The target is the UPF0225 protein YchJ from Methylophaga frappieri.

Target sequence: MATQLMRARYSAFTLGKIDFLLQTLHPDKRQPDDREHLETICATTTWLGLTILANTQQTDTASVEFVAFYDDSPLGQLHERSQFTYETGLWFYRDGLILPPVSLPRNAVCLCGSGLKFKRCHGR

Starting minibinder sequence: NFRDIARELADNFAVAVEVMPTEKSDEIKTAIQNVKDALENGESPKKKLSDLFDVLGPETVAKFAQVQ

The two are predicted to dock like this:
Amino acid sequence: MATQLMRARYSAFTLGKIDFLLQTLHPDKRQPDDREHLETICATTTWLGLTILANTQQTDTASVEFVAFYDDSPLGQLHERSQFTYETGLWFYRDGLILPPVSLPRNAVCLCGSGLKFKRCHGR
Amino acid sequence: NFRDIARELADNFAVAVEVMPTEKSDEIKTAIQNVKDALENGESPKKKLSDLFDVLGPETVAKFAQVQ
Repeated sequence: MATQLMRARYSAFTLGKIDFLLQTLHPDKRQPDDREHLETICATTTWLGLTILANTQQTDTASVEFVAFYDDSPLGQLHERSQFTYETGLWFYRDGLILPPVSLPRNAVCLCGSGLKFKRCHGR
Repeated sequence: NFRDIARELADNFAVAVEVMPTEKSDEIKTAIQNVKDALENGESPKKKLSDLFDVLGPETVAKFAQVQ
């Protein structure tokens, strides 16, 4: 399922598994500098969580909408509707539409694990 | 929520390794159990999940992520 590939790719970003990220990127979408870009993202980004907001799946295509949060001030968000294709028995990530940041509850506990409310931590 | 994601992946990979056996199946099962053990012990699963990805290799991880 495309959602399991999305979870595995998120984990790979957290763990720095660059070869996995490259191999699961659809060949038509690969660029010569992809390795360097992925290495930079993994080296400079601390991911705080992933929420899958929606998914739709047909026989050989899927769309997964998610928000991934990362440590930045103000809170980093990657809100994306990603497209996946099923080819030769495997799902591949293709590309995605970047969407506006989601609103977060100000009084909820911050995703960073500090124990502080969002408004007092990453929501300042 | 990385713990929840690690748990879901470990559960999925535990199913996948039985459906798609490889010459490394025993080593993979051990690595999966190490992730589950870290989760049960309240430890961070990060290192054990990293080890699991390494044991599988990127092609096998991609195949396993397709299962159910």

All structures and outcomes described here are computed predictions, and none has been tested by experiment.

## Trial 1: P58D

The predicted effect of P58D on binding is detrimental. The comparison is always with the reference, the best design so far, which here is the starting sequence.

In the binder's fourth helix, P58 rests against target D19 and F20. Aspartate gives up the F20 contact and puts a negative charge beside that of D19, so repulsion and poorer nonpolar packing are both plausible causes. Other contacts shift too: binder A65 reaches target F20, but binder Q66 loses its backbone hydrogen bond to target M1. Proline stays.

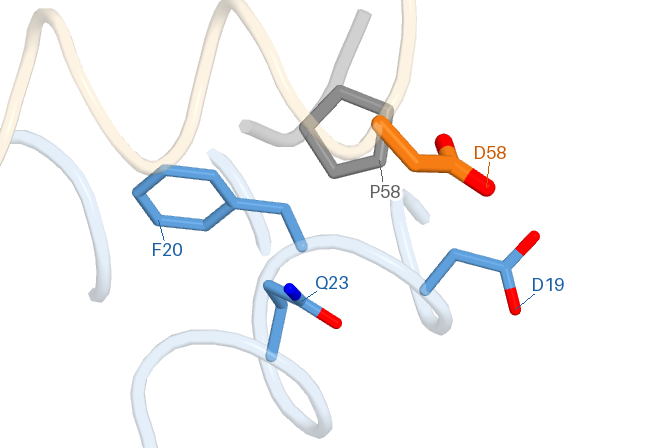
P58D beside target D19, F20 and Q23, with the old side chain in gray, the new one in orange and target residues in blue. Throughout, dashed lines are the polar contacts of just the one model drawn; a bond that most other predictions lack is treated as absent in the text.

## Trial 2: N1F

Relative to the reference, the N1F variant reduces predicted binding. At the binder's N-terminus, N1 lies against target G49 and hydrogen bonds to the backbone of target L50. Phenylalanine keeps the G49 contact and reaches target L111, but the hydrogen bond is gone. The packing offered by a bulky, rigid ring appears to be a poor exchange, and the mutation is dropped.

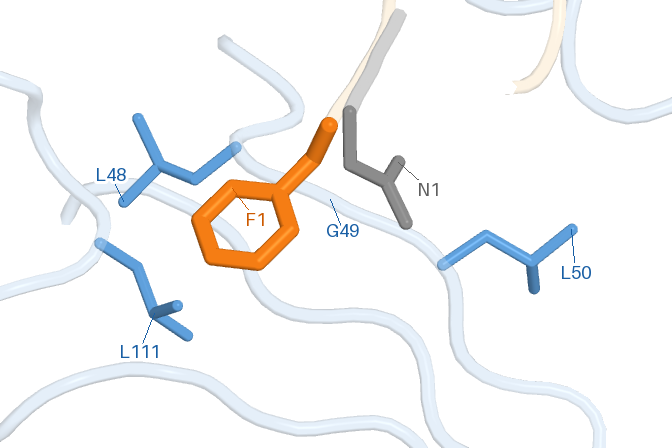
N1F with target L48, G49, L50 and L111.

## Trial 3: N1V

Were the binder to take on N1V, the expected result would be a loss of binding. Valine loses the hydrogen bond to target L50 and only grazes target L48, G49, L111, C112 and G113. Its short, branched side chain probably cannot reach far enough to replace the polar contact with useful packing. The reference keeps its asparagine.

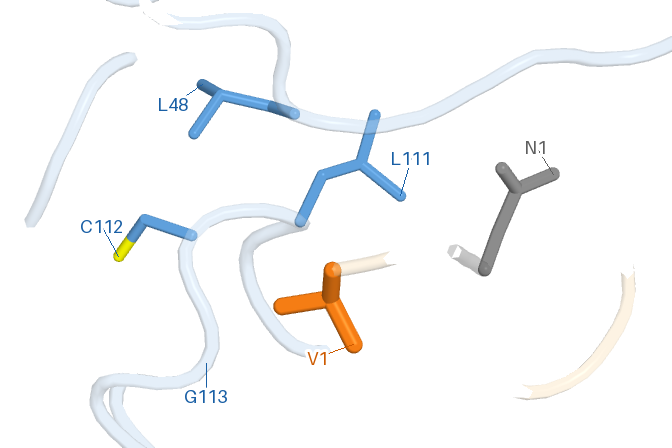
N1V, with the old binder superimposed on the new pose, near target L48, L111, C112 and G113.

## Trial 4: V61L

V61L is predicted to bind more strongly than the reference. This position in the binder's fourth helix meets the ring of target F20 with either valine or leucine. Elsewhere, binder N1 loses its contact with target G49, and binder F53 its contact with F20.

The contacts do not explain the gain. Leucine generally suits a helix better than valine does, which may contribute. V61L is carried forward into the new reference.

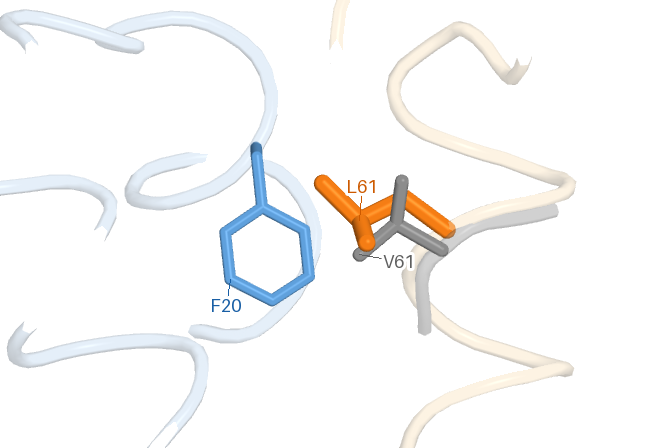
V61L next to target F20.

## Trial 5: A65L

The computed effect of A65L on binding is favorable. A65, one turn further along the binder's fourth helix, touches only target L5. Leucine keeps that contact and extends to target Q4, A8 and F20, although binder Q66 no longer packs against target W91.

Target L5, A8 and F20 offer a nonpolar surface, and leucine probably helps by covering parts of it that alanine's methyl group cannot reach. The reference now carries both V61L and A65L.

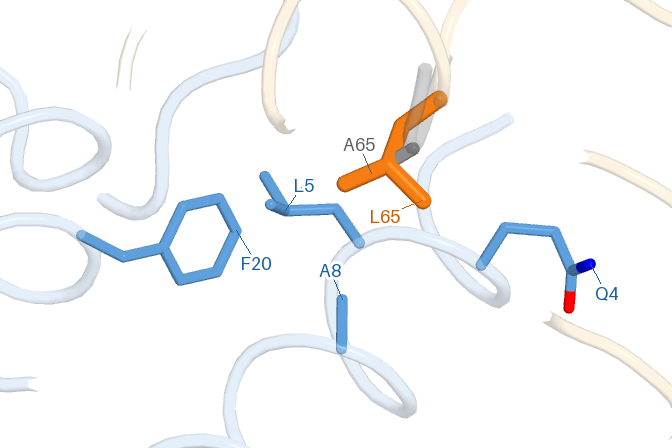
A65L among target Q4, L5, A8 and F20.

## Trial 6: N1M

The N1M variant does essentially nothing to predicted binding. The binder's first residue trades its hydrogen bond to target L50 for packing against target G49 and L111, while binder E8 gains contact with target R7.

Phenylalanine reaches the same partners yet fares worse, albeit in an earlier reference. Flexible methionine may settle against them well enough to offset the missing bond. With no net gain, N1 stays.

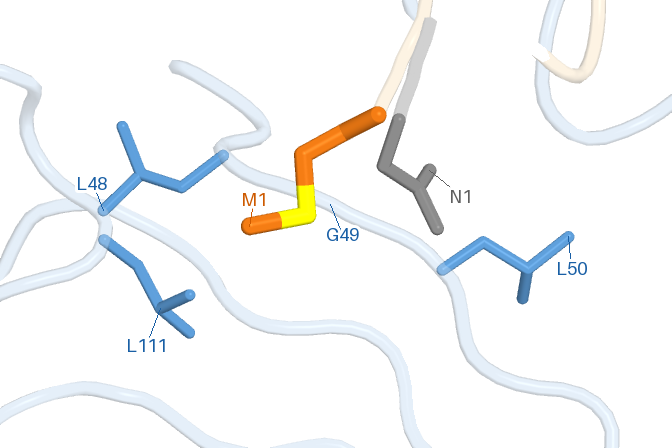
N1M with target L48, G49, L50 and L111.

## Trial 7: L9M

Were the binder to take on L9M, no change in binding would be expected. In the first helix, leucine and methionine both lie against target A8. Binder F53 regains contact with target F20, while binder Q66 loses its hydrogen bond to the backbone of target W91. These similarly sized nonpolar side chains seem to cover the small alanine equally well, and L9 is retained.

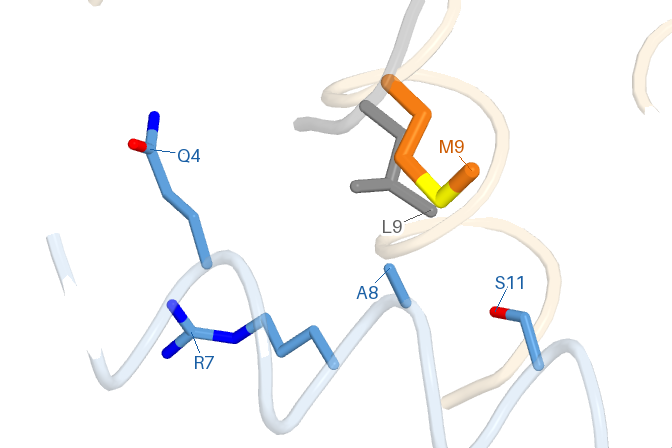
L9M near target Q4, R7, A8 and S11.

## Trial 8: L65N

L65N is modelled as a weaker binder than the reference. Leucine spans target Q4, L5, A8 and F20, whereas asparagine keeps only Q4 of these. It hydrogen bonds to Q4, and its backbone bonds to that of target M1. Binder N12 and K63 also pick up contacts with target Q4 and L90, respectively.

New hydrogen bonds need not bring a net gain, because polar groups must give up water to form them. Here they apparently fail to repay the lost nonpolar packing, so L65 stays.

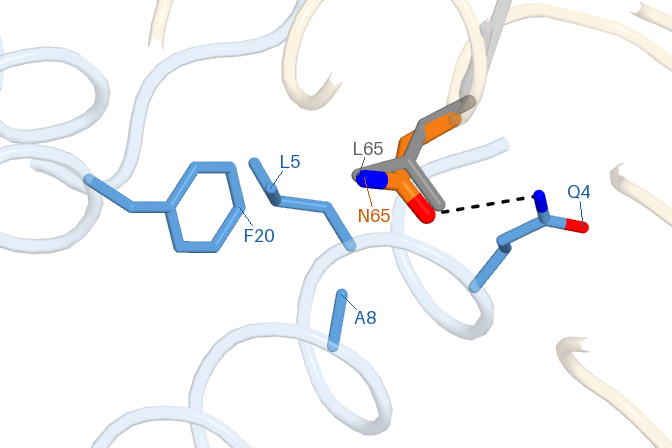
L65N among target Q4, L5, A8 and F20.

## Trial 9: T22S

The predicted effect of T22S on binding is neutral. Position 22 sits in a binder loop, where neither threonine nor serine makes a lasting contact with the target. Removing a methyl group there presumably leaves the interface as it is. The mutation is not kept.

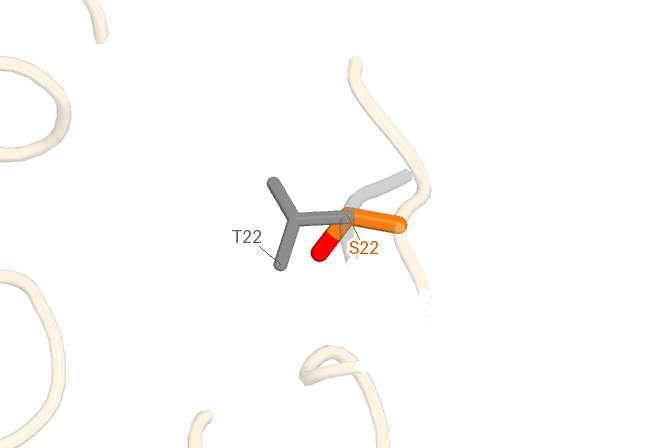
T22S, with no target residue near enough to show.

## Trial 10: I5E

Relative to the reference, the I5E variant leaves computed binding about the same. I5, in the binder's first helix, packs against target R7, Y10 and L50. Glutamate keeps Y10, loses L50 and forms a salt bridge with R7.

Binder N1 swaps its hydrogen bond to target L50 for a backbone bond to target L48, and binder L9 and S50 lose their packing against target A8 and L15, respectively. The new charge pair may roughly balance these losses. I5 remains.

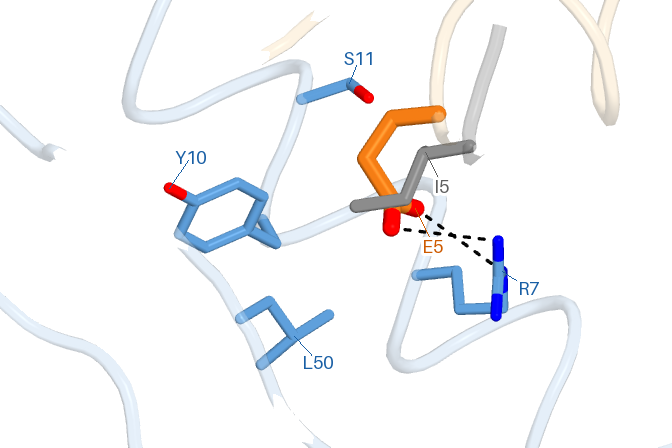
I5E with target R7, Y10, S11 and L50.

## Trial 11: I32V

Giving the binder I32V would bring no expected change in binding. This residue belongs to the second helix and has no stable contact with the target before or after the mutation. The binder appears to tolerate the slightly smaller side chain without benefiting, and the reference is unchanged.

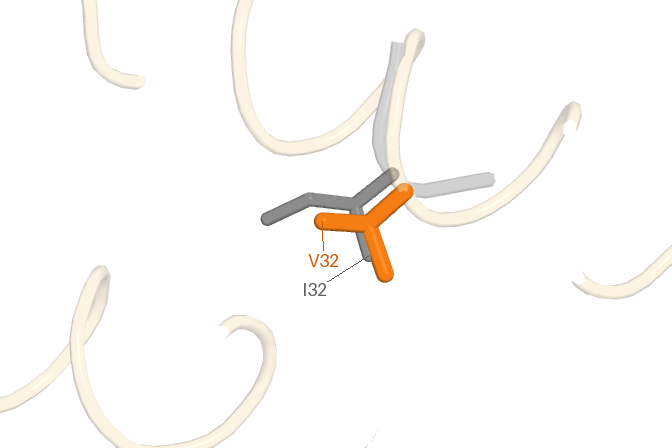
I32V, with no target residue within drawing range.

## Trial 12: V19I

V19I and the reference are equivalent in predicted binding. Although the binder's first helix contributes to the interface, position 19 does not engage the target with either side chain. The extra carbon likely has no target surface to cover, and valine stays.

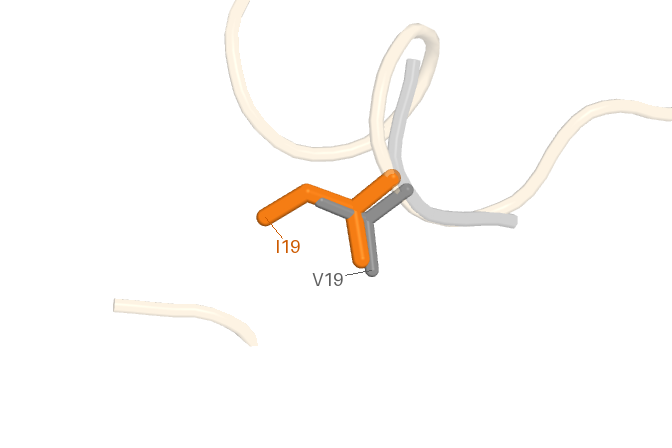
V19I, with no target residue close enough to appear.

## Trial 13: L61I

The modelled effect of L61I on binding is neutral. Isoleucine meets target F20 just as leucine does. Binder F53 also gains contact with that ring, while binder Q66 loses its hydrogen bond to target W91.

Isoleucine branches near the backbone, like valine, so such branching alone seems insufficient to explain the earlier difference between valine and leucine. The reference keeps L61.

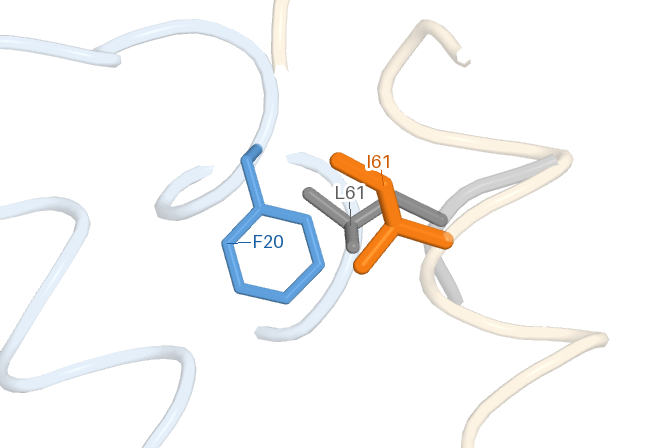
L61I next to target F20.

## Trial 14: E8T

The E8T variant makes essentially no difference to predicted binding. From the binder's first helix, both glutamate and threonine merely brush target Q4 and R7. A glutamate near an arginine might look important, but this pair forms no steady salt bridge in the reference, which may be why the charge is dispensable. E8T is not adopted.

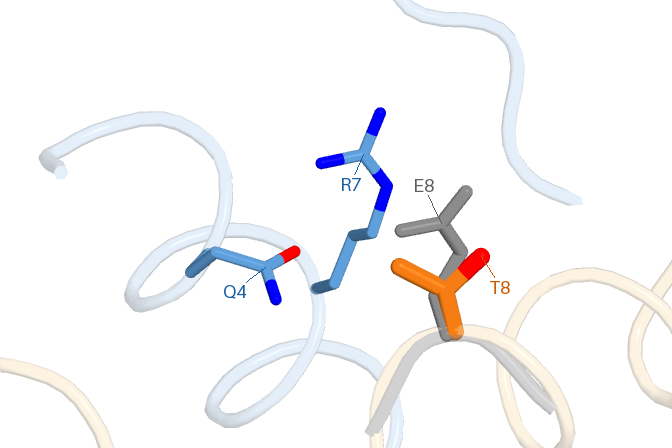
E8T near target Q4 and R7.

## Trial 15: L61A

Were the binder to take on L61A, binding would be expected to stay about the same. Even alanine reaches target F20 from this position, and binder F53 gains contact with F20 while losing target A12.

Bulk at position 61 therefore seems unnecessary in this reference, perhaps because binder L65 also covers F20 and alanine, like leucine, favors a helix. L61 is retained.

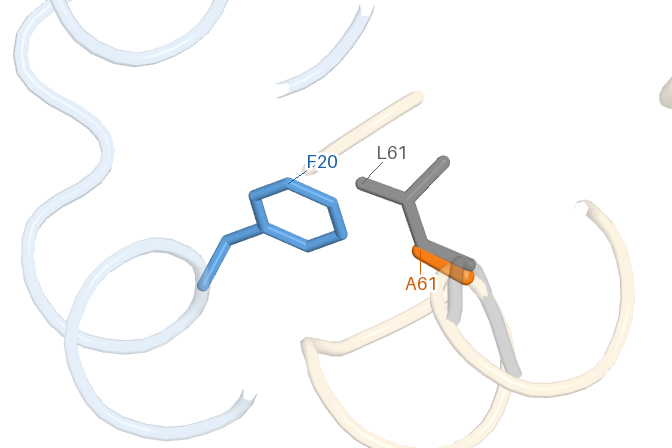
L61A next to target F20.

## Trial 16: P58G

P58G is predicted to bind far more weakly than the reference. The binder's proline ring sits against target D19, F20 and Q23, whereas glycine, with no side chain, only skims F20 and Q23. Glycine also frees a backbone that proline restrains, which may loosen the fourth helix.

Since this loss needs no charge repulsion, the two mutations at position 58 together suggest that proline's own shape and rigidity matter. P58 stays.

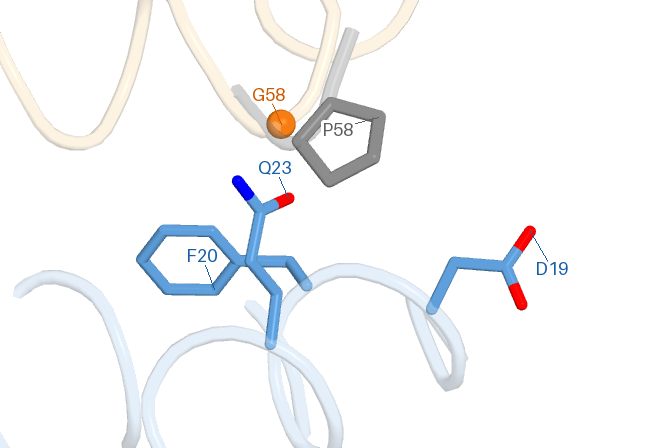
P58G beside target D19, F20 and Q23.

## Trial 17: S50V

The computed effect of S50V on binding is strongly detrimental. In the binder's third helix, S50 touches target L15 and hydrogen bonds to target K17. Valine preserves the L15 contact but has no hydroxyl to offer the lysine.

The lost bond is the likeliest cause, possibly compounded by placing a branched, nonpolar group near a charged one. Serine is kept.

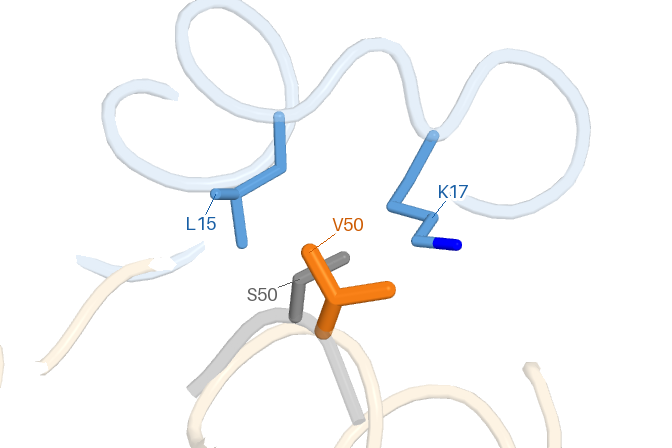
S50V with target L15 and K17.

## Trial 18: K46M

Relative to the reference, the K46M variant does essentially nothing to predicted binding. K46, also in the binder's third helix, leans on target L15. Methionine does the same and adds target T14. This suggests that lysine serves here through its hydrocarbon stem, which methionine can mimic, more than through its charge. The mutation is not carried forward.

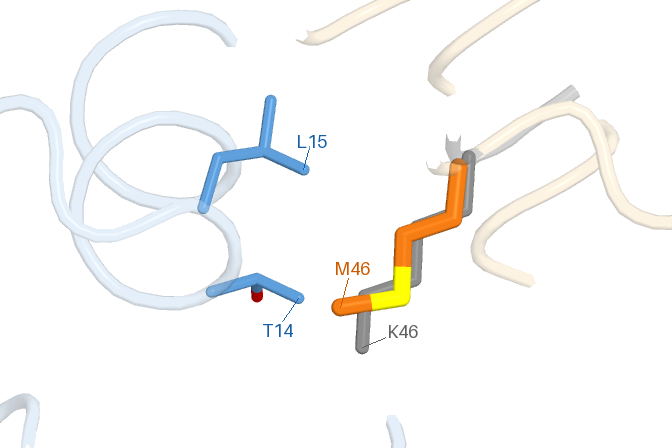
K46M with target T14 and L15.

## The final design

The best design overall carries V61L and A65L. Its predicted binding is far better than that of the starting design, and its interface is modelled with confidence.

Final sequence: NFRDIARELADNFAVAVEVMPTEKSDEIKTAIQNVKDALENGESPKKKLSDLFDVLGPETLAKFLQVQ

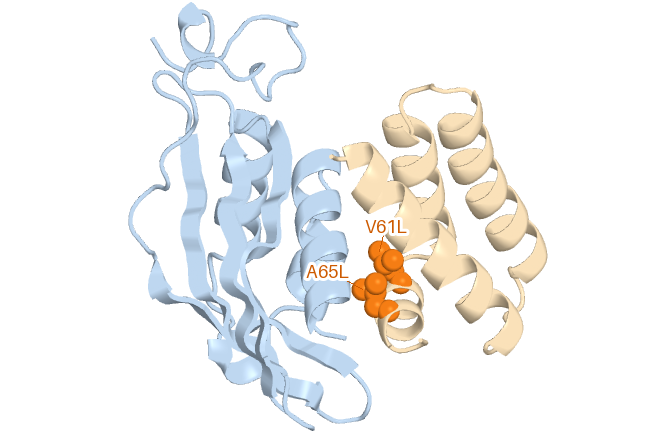
The whole final complex, with the target in pale blue, the binder in pale orange and the side chains introduced by V61L and A65L as orange spheres.

## What this target wants from a binder

The predictions favor nonpolar cover for target L5, A8 and F20, supplied largely by the binder's fourth helix. Leucine at position 65 does better than small alanine or polar asparagine, and proline at 58 does better than aspartate or, by a wide margin, glycine. Position 61 is more forgiving: leucine improves on valine, but with L65 present, isoleucine and alanine do about as well.

In the third helix, the predictions favor a small hydrogen-bonding residue at position 50 to partner target K17. Binder D54 forms a salt bridge with the same lysine, and binder F2, L49 and F53 pack along the target stretch from S11 to L15, though no trial tests these residues.

Binder position 5 accepts isoleucine or a glutamate that pairs with target R7, and positions 1, 9 and 46 accept methionine. Conservative mutations away from the interface bring no predicted gain. The changes to avoid are phenylalanine or valine at position 1, trading the packing of L65 for polar contacts, placing a negative charge at 58 beside target D19 and, above all, stripping position 58 to glycine or replacing S50 with a nonpolar residue such as valine.